# Fitting a minibinder to a carboxymuconolactone decarboxylase-like protein

This site asked a binder to handle several kinds of chemistry at once: an acidic stretch interspersed with small nonpolar residues, a helix bearing arginine and lysine, and a cluster of hydrophobic side chains. Charged groups are costly to pull away from water unless they find partners, whereas nonpolar surfaces need a close fit. The target was a carboxymuconolactone decarboxylase-like domain-containing protein from Pseudonocardiales, and the binder was a helical protein of 75 residues.

Target sequence: MQRSERFERGAARLAEMGGDIEDIVAPLADVAPDLATYVGEFAFGDLYTRPGLDLRQRQLVTIAALVTLGDTERQLRFHTKAALNVGVTPSEIVETVIHLLAFAGNPRVFNAMLTVKGVFAERGLLPVG

Starting binder sequence: VELLPEVRDLIAEAARLRAAGDPAYYDVKDRAKAAFRAQLRQTDNPREYSALYFDFIRQLKEATGDPNAEGGIPV

In silico complex, binder last:
């Protein structure tokens, strides 16, 4: 299977965050392989590599979007880990989620904070000081 | 197509570490995933590729008892 330069760039960028492109490709390979191609090329290859925001800033934007959208627990778990991996602190993640009370409401924020807490627990980062 | 022995061995080690409450569980789990991804790259058939992925996730969850063993997804 031939993968574009954009795709390989996206795979490398995802790896910098502690992810693996195969976690996108493999689940849908037998039903919608092009969906994984779009994600690899566009989301991670094009958008996540733009110079205007650094990787820390992009993770905070991504977390905010996922919290607001809801029904994104698996994605939020990944991106909480990704944020930590690229140098965002636990306190910065907590503040990001709290900030969203003004915009997304208590159910979204409380659910998100519990997901974030689960990641911190796995990494021995509780309590957040 | 079956998981390679090295993948299965790492799953078993991760399961042992989690049962013992050893935080090395997370490192060995990541090594199991890396070994599995190396096997996955050897597979060109889309049906086998997808089936092997879900088989790995199932076996990892069953052996370790960790409902979050896959660690989240990026999208």
């Amino acid at each position: 299977m031939q993968r574009s330069e954009r795709f390989e760039r996206g795979a490398a960028r995802l790896a910098e965050m502690g992810g693996d492109i195969e976690d996108i490709v493999a689940p849908l390979a037998d039903v919608a392989p092009d969906l994984a191609t779009y994600v690899g090329e566009f989301a991670f290859g094009d958008l996540y590599t733009r110079p205007g925001l650094d990787l820390r800033q992009r993770q905070l934007v991504t977390i905010a979007a996922l919290v607001t959208l809801g029904d994104t627990e698996r994605q939020l778990r990944f991106h909480t880990k990704a944020a930590l991996n690229v140098g965002v602190t636990p306190s910065e993640i907590v503040e990001t989620v709290i900030h969203l009370l003004a915009f997304a409401g208590n159910p979204r924020v409380f659910n998100a904070m519990l997901t974030v807490k689960g990641v911190f627990a796995e990494r021995g980062l509780l309590p957040v000081g | 197509v079956e998981l390679l022995p090295e993948v299965r061995d790492l799953i078993a080690e991760a399961a042992r570490l989690r049962a013992a409450g050893d935080p090395a569980y997370y490192d060995v789990k990541d090594r199991a995933k890396a070994a599995f991804r190396a096997q996955l790259r050897q597979t060109d058939n889309p049906r086998e590729y997808s089936a092997l992925y879900f088989d790995f996730i199932r076996q990892l969850k069953e052996a370790t008892g960790d409902p979050n063993a896959e660690g989240g997804i990026p999208v």

All structures and changes in binding described here were computed, and none was checked by experiment. Each design applied one or more swaps, always in the binder, to the running best.

## 1. p.Tyr26Leu, p.Pro46Lys, p.Tyr53His and p.Phe54Met

Binder Tyr26, in helix 2, rested against target Glu122. In helix 3, binder Pro46 touched target Ala29, Tyr53 covered target Ala26 and Pro27, and Phe54 also met target Pro27. With all four replaced, the design ranked lower, and the start remained the running best. No reliable bound arrangement emerged. Lost ring packing may have been responsible, but no single swap could be blamed.

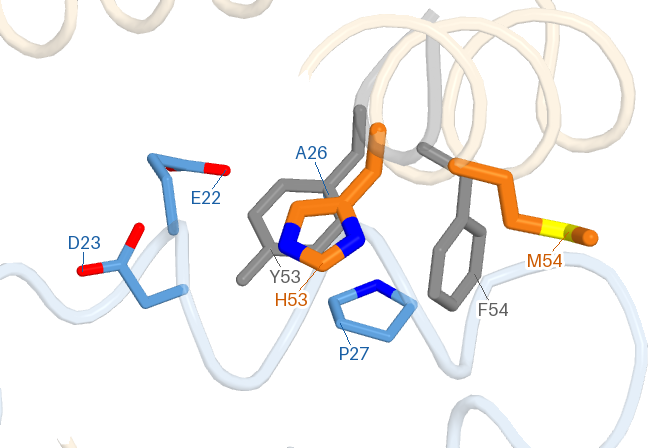
Binder swaps p.Tyr53His and p.Phe54Met, with old side chains in gray and new ones in orange, beside target Glu22, Asp23, Ala26 and Pro27 in blue. The close-ups each come from a single predicted structure, whose polar contacts are dashed; the discussion ignores those that don't recur across predictions.

## 2. p.Lys33Arg

Binder Lys33, in helix 2, had no lasting contact with the target. Arginine left the ranking essentially unchanged and was not adopted. It too found no steady partner, so the swap preserved a positive charge without adding to the interface.

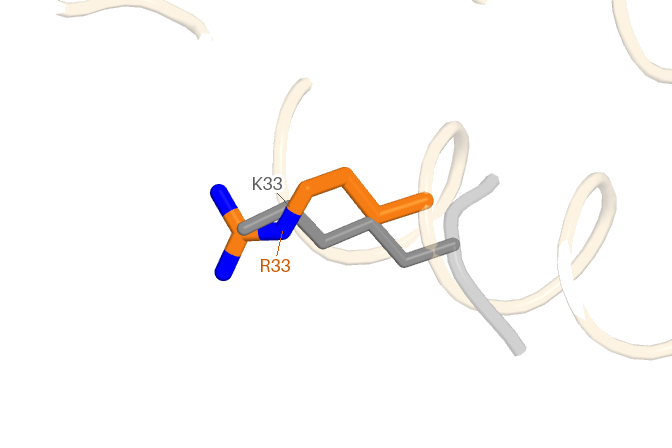
The p.Lys33Arg swap, with no target residue near enough to draw.

## 3. p.Ala69Val

Binder Ala69 lay in the C-terminal loop, without a consistent target partner. The valine design was predicted to bind worse and was dropped. Its placement on the target was uncertain, leaving no contacts to explain the result. Valine branches close to the backbone and may have restricted the loop's shape.

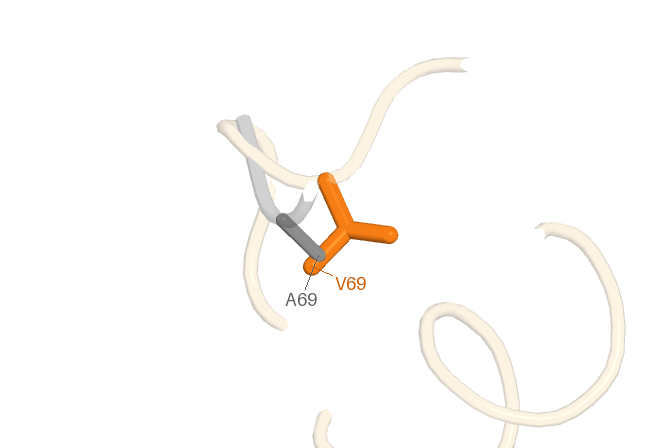
The p.Ala69Val swap, with no target residue in drawing range.

## 4. p.Tyr26His, p.Arg37Ala, p.Arg41Met and p.Tyr53Arg

In helix 2, binder Arg37 formed salt bridges with target Asp20 and Asp23, and binder Arg41 with target Asp20. The binder's Tyr26 touched target Glu122, and its Tyr53 lay on target Ala26 and Pro27.

This design ranked far lower and was discarded. It could not be placed on the target with confidence. Removing partners for the acids while putting charge over a nonpolar patch was plausibly costly, though these effects could not be separated.

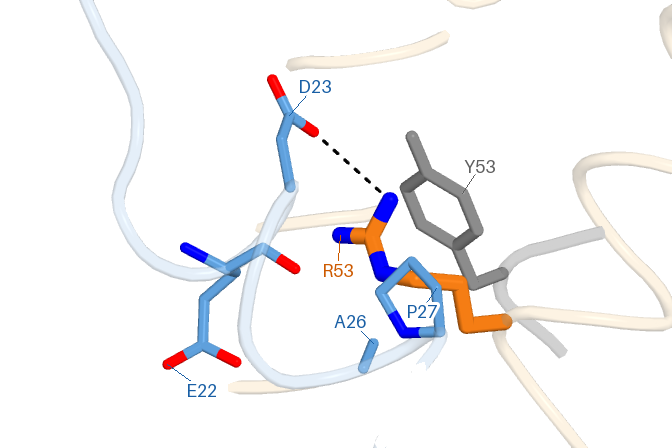
The p.Tyr53Arg swap beside target Glu22, Asp23, Ala26 and Pro27.

## 5. p.Arg37Asn, p.Phe54His, p.Glu70Asp and p.Gly71Asp

Binder Arg37 paired with target Asp20 and Asp23, and binder Phe54 leaned on target Pro27. In the binder's loop, Glu70 grazed target Arg74, while the Gly71 backbone hydrogen-bonded to target Lys81. Together, the swaps were expected to enhance affinity, and all four entered the running best.

Asn37 hydrogen-bonded to the same aspartates and touched target Glu22, as binder Arg41 now did. His54 hydrogen-bonded to target Asp30, although binder Ser50 lost its hydrogen bonds to the target. The Asp70 backbone bonded to target Arg74, and Asp71 formed a salt bridge with target Arg77, despite lying near the acidic target Glu122. Better polar pairing probably helped, but the credit belonged to the set.

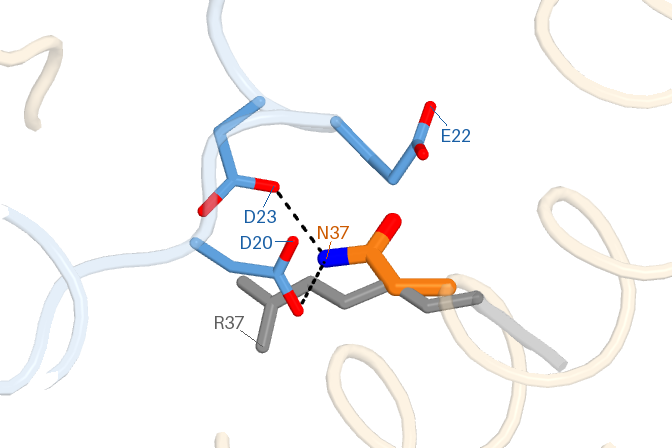
The p.Arg37Asn swap with target Asp20, Glu22 and Asp23.

## 6. p.Tyr53His

The ring of binder Tyr53 lay across target Ala26 and Pro27. Histidine, now tested alone, ranked lower, so tyrosine stayed. The new ring touched the same residues, but hydrogen bonds from binder His54 and Asp70 disappeared, while binder Ser50 gained one. A smaller, more polar ring probably covered this nonpolar patch less well.

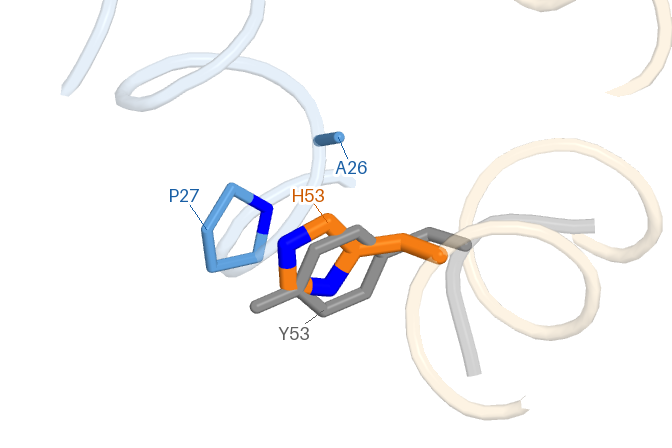
The p.Tyr53His swap next to target Ala26 and Pro27.

## 7. p.Asp70His

Binder Asp70 hydrogen-bonded through its backbone to target Arg74. Predicted binding was about the same with histidine, and the running best stood. His70 only brushed that arginine, suggesting that the backbone bond contributed little.

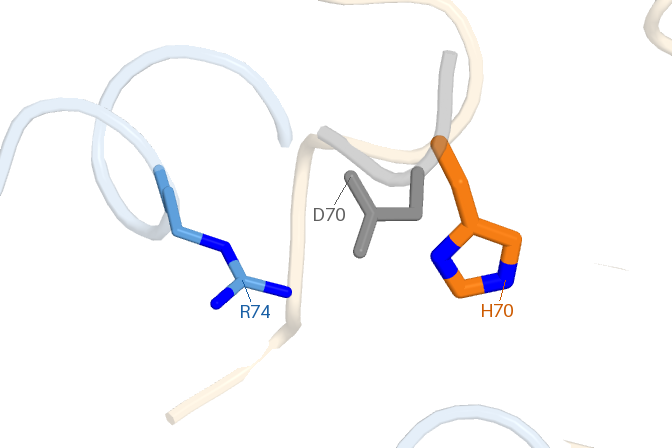
The p.Asp70His swap beside target Arg74.

## 8. p.Tyr53Glu

Binder Tyr53, still covering target Ala26 and Pro27, was changed to glutamate. The design was predicted to bind far worse and was rejected. No dependable complex was obtained. Glutamate removed the aromatic surface and brought negative charge toward an acidic region, which may explain why it cost more than histidine.

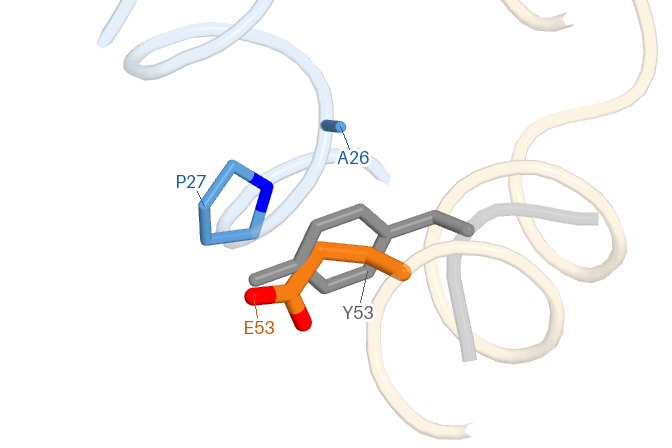
The p.Tyr53Glu swap with target Ala26 and Pro27.

## 9. p.Tyr26Val

Binder Tyr26 sat against target Glu122. Valine was expected to reduce affinity and was not kept. It still reached that glutamate, but contacts shifted elsewhere: binder His54 and Asp70 lost hydrogen bonds, and binder Asp66 came near the like charge of target Glu122. The larger tyrosine may have helped set the binder's position.

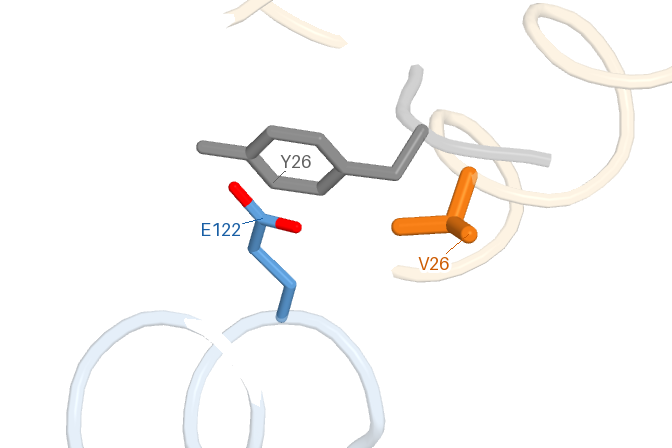
The p.Tyr26Val swap near target Glu122.

## 10. p.Tyr49Lys

Binder Tyr49, in helix 3, hydrogen-bonded to target Glu22 and lay against target Val25, Ala26 and Ala29. The lysine design ranked higher and became the running best.

Lys49 formed a salt bridge with target Glu22 and still touched target Ala26, while binder Leu40 settled against both. Lysine's charged tip and hydrocarbon stem probably suited this mixed surface, outweighing the hydrogen bonds lost from binder Asn37 to target Asp23 and from binder His54 to target Asp30.

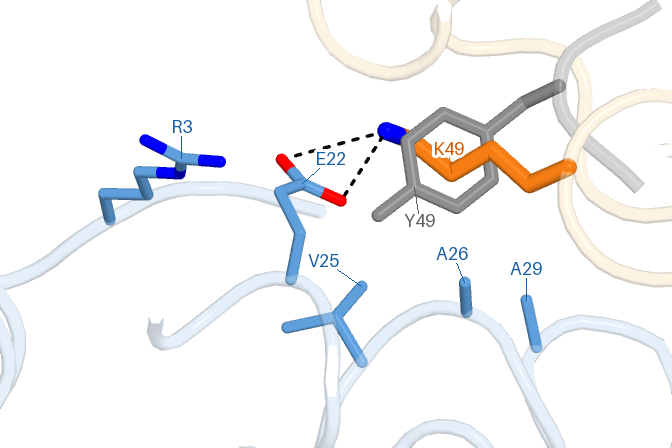
The p.Tyr49Lys swap among target Arg3, Glu22, Val25, Ala26 and Ala29.

## 11. p.Gln42Arg

Binder Gln42, in helix 2, made no sustained contact with the target. The arginine design ranked about level and was set aside. Arg42 did not engage the target either, suggesting that extra positive charge was of little use without an acid in reach.

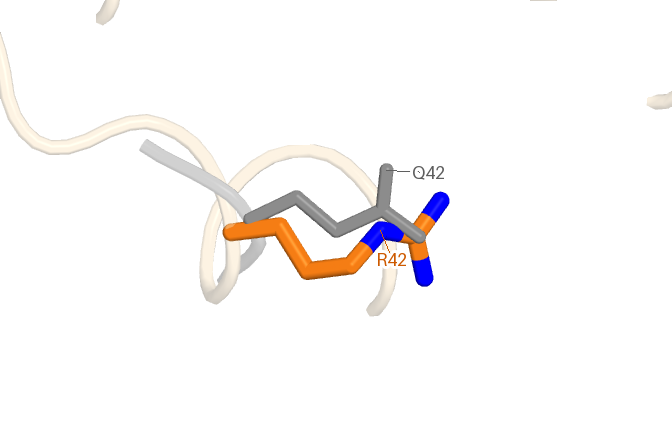
The p.Gln42Arg swap, with no target residue close enough to show.

## 12. p.Arg41Asn

Binder Arg41 held a salt bridge to target Asp20 and rested on target Glu22. Predicted binding worsened with asparagine, so arginine was retained. Asn41 scarcely reached the glutamate, and binder Asn37 lost its packing against target Asp20. The short, neutral amide apparently lacked the reach and charge needed here.

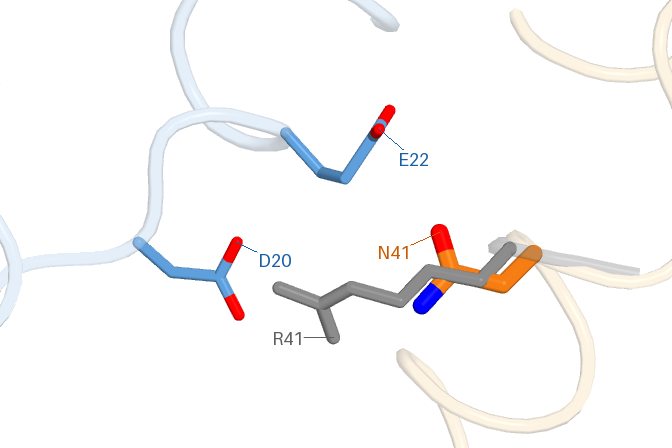
The p.Arg41Asn swap beside target Asp20 and Glu22.

## 13. p.Lys33Arg

The swap from design 2 recurred in a changed binder, where Lys33 formed a salt bridge with target Asp23. This time the design was predicted to bind better, and it became the running best.

Arg33 made only glancing contact with that aspartate. Binder Asp71 gained packing against target Arg77, while binder Ile73 lost contacts with target Arg74 and Gln75. These changes did not explain the gain, but the same swap had clearly fared differently in a different background.

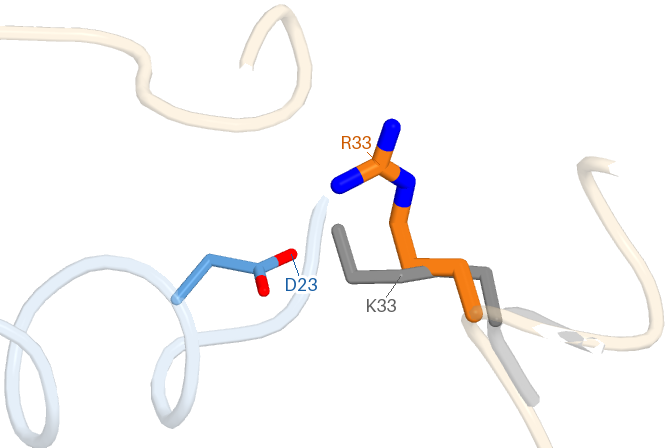
The p.Lys33Arg swap near target Asp23.

## 14. p.Asn37Asp

Binder Asn37 hydrogen-bonded to target Asp20 and Asp23 and touched target Glu22. Aspartate ranked lower and was not carried forward. It still lay against target Asp20, but now placed negative charge near both target aspartates, and binder Asp71 lost its salt bridge to target Arg77. Because asparagine and aspartate are nearly the same shape, repulsion and the loss of a hydrogen-bond donor were the likely causes.

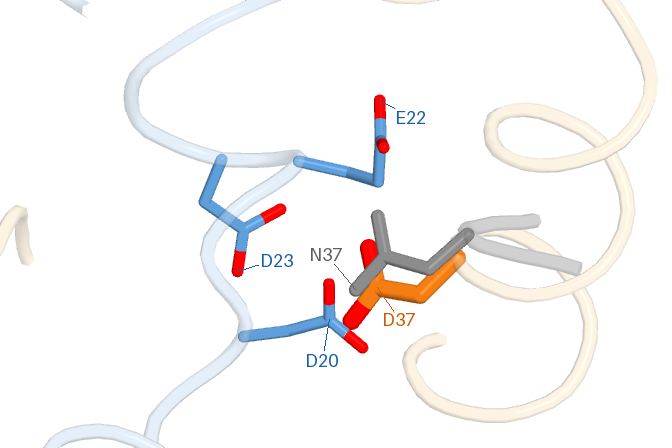
The p.Asn37Asp swap with target Asp20, Glu22 and Asp23.

## 15. p.Ser50Ile

Binder Ser50, in helix 3, hydrogen-bonded to target Asp30 and the backbone of target Pro27. Isoleucine was expected to reduce affinity sharply, so serine stayed. Ile50 pressed against target Pro27, Ala29 and Asp30 without those bonds, and binder Asn37, Pro46 and Lys49 also lost contacts. Its bulk probably disturbed the fit while depriving the target aspartate of a hydroxyl partner.

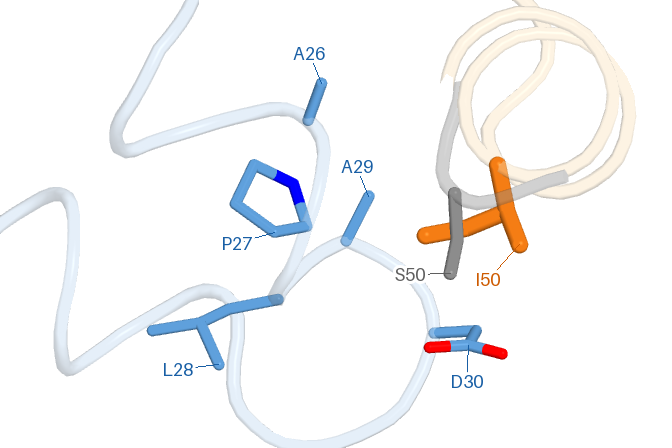
The p.Ser50Ile swap alongside target Ala26, Pro27, Leu28, Ala29 and Asp30.

## 16. p.Leu40Phe

Binder Leu40, in helix 2, nestled against target Glu22 and Ala26. With phenylalanine the design ranked much lower and was dropped. The ring met target Ala26 and Ala29, and although binder His54 regained its bond to target Asp30, binder Arg41 lost its salt bridge to target Asp20. The larger, rigid side chain may have pushed helix 2 away from the acids.

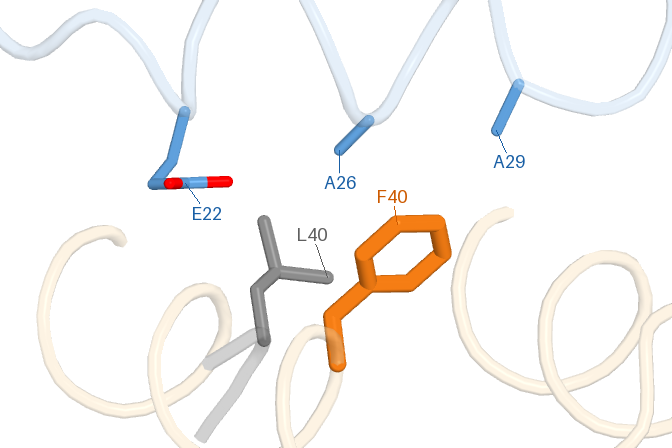
The p.Leu40Phe swap beside target Glu22, Ala26 and Ala29.

## 17. p.Asn68Tyr

Binder Asn68, in the C-terminal loop, lay against target Arg77. The tyrosine design was predicted to bind better and took over as the running best.

Tyr68 spread across target Glu73, Arg74 and Arg77 and hydrogen-bonded to the glutamate. The backbone of binder Pro67 gained a bond to target Arg74, though binder Val75 lost contact with target Ile24. Tyrosine probably suited this spot because its ring could lie along long charged side chains while its hydroxyl offered a polar partner.

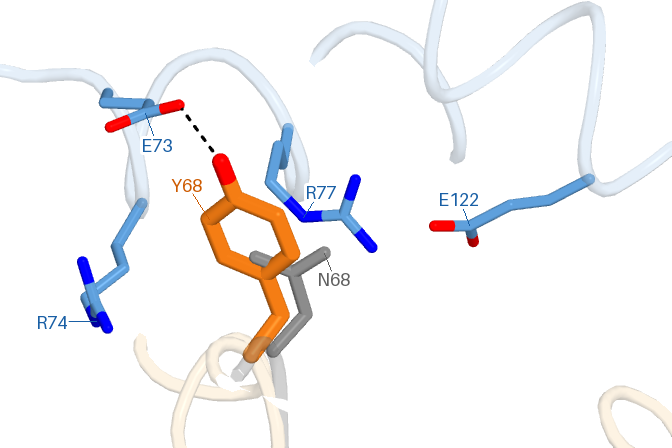
The p.Asn68Tyr swap among target Glu73, Arg74, Arg77 and Glu122.

## The final design and what the target favored

Design 17 was the best overall, ranking far above the start with a confidently predicted interface. It carried p.Lys33Arg, p.Arg37Asn, p.Tyr49Lys, p.Phe54His, p.Asn68Tyr, p.Glu70Asp and p.Gly71Asp.

Final binder sequence: VELLPEVRDLIAEAARLRAAGDPAYYDVKDRARAAFNAQLRQTDNPREKSALYHDFIRQLKEATGDPYADDGIPV

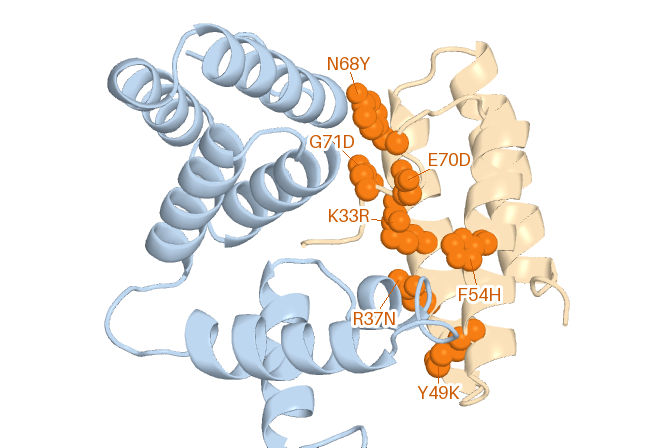
The whole final complex, with the target in pale blue, the binder in pale orange and side chains that differ from the start as orange spheres.

Opposite target Asp20, Glu22 and Asp23, the predictions favored hydrogen-bond donors and well-placed positive charges: binder Asn37, Arg41 and Lys49. Around target Ala26, Pro27 and Asp30, they favored a close fit from the binder's medium-sized Leu40, aromatic Tyr53 and small, polar Ser50. Tyrosine was also preferred at binder position 26, against target Glu122, and at 68, against the target's arginine-bearing helix.

Binder Asp70 and Asp71 paired with that helix's positive charges in the final model, although position 70 had tolerated histidine. Binder Asp71 and His54 were never tested alone, and the benefit of Arg33 depended on its background. Binder Pro74 met the hydrophobic cluster of target Leu14, Ile24, Phe44 and Phe78, and binder Val75 met target Val39, but neither was varied.

The predictions argued against acids at binder positions 37 and 53, extra bulk at 40 and 50, smaller side chains at 26, 41 and 53, and valine at 69.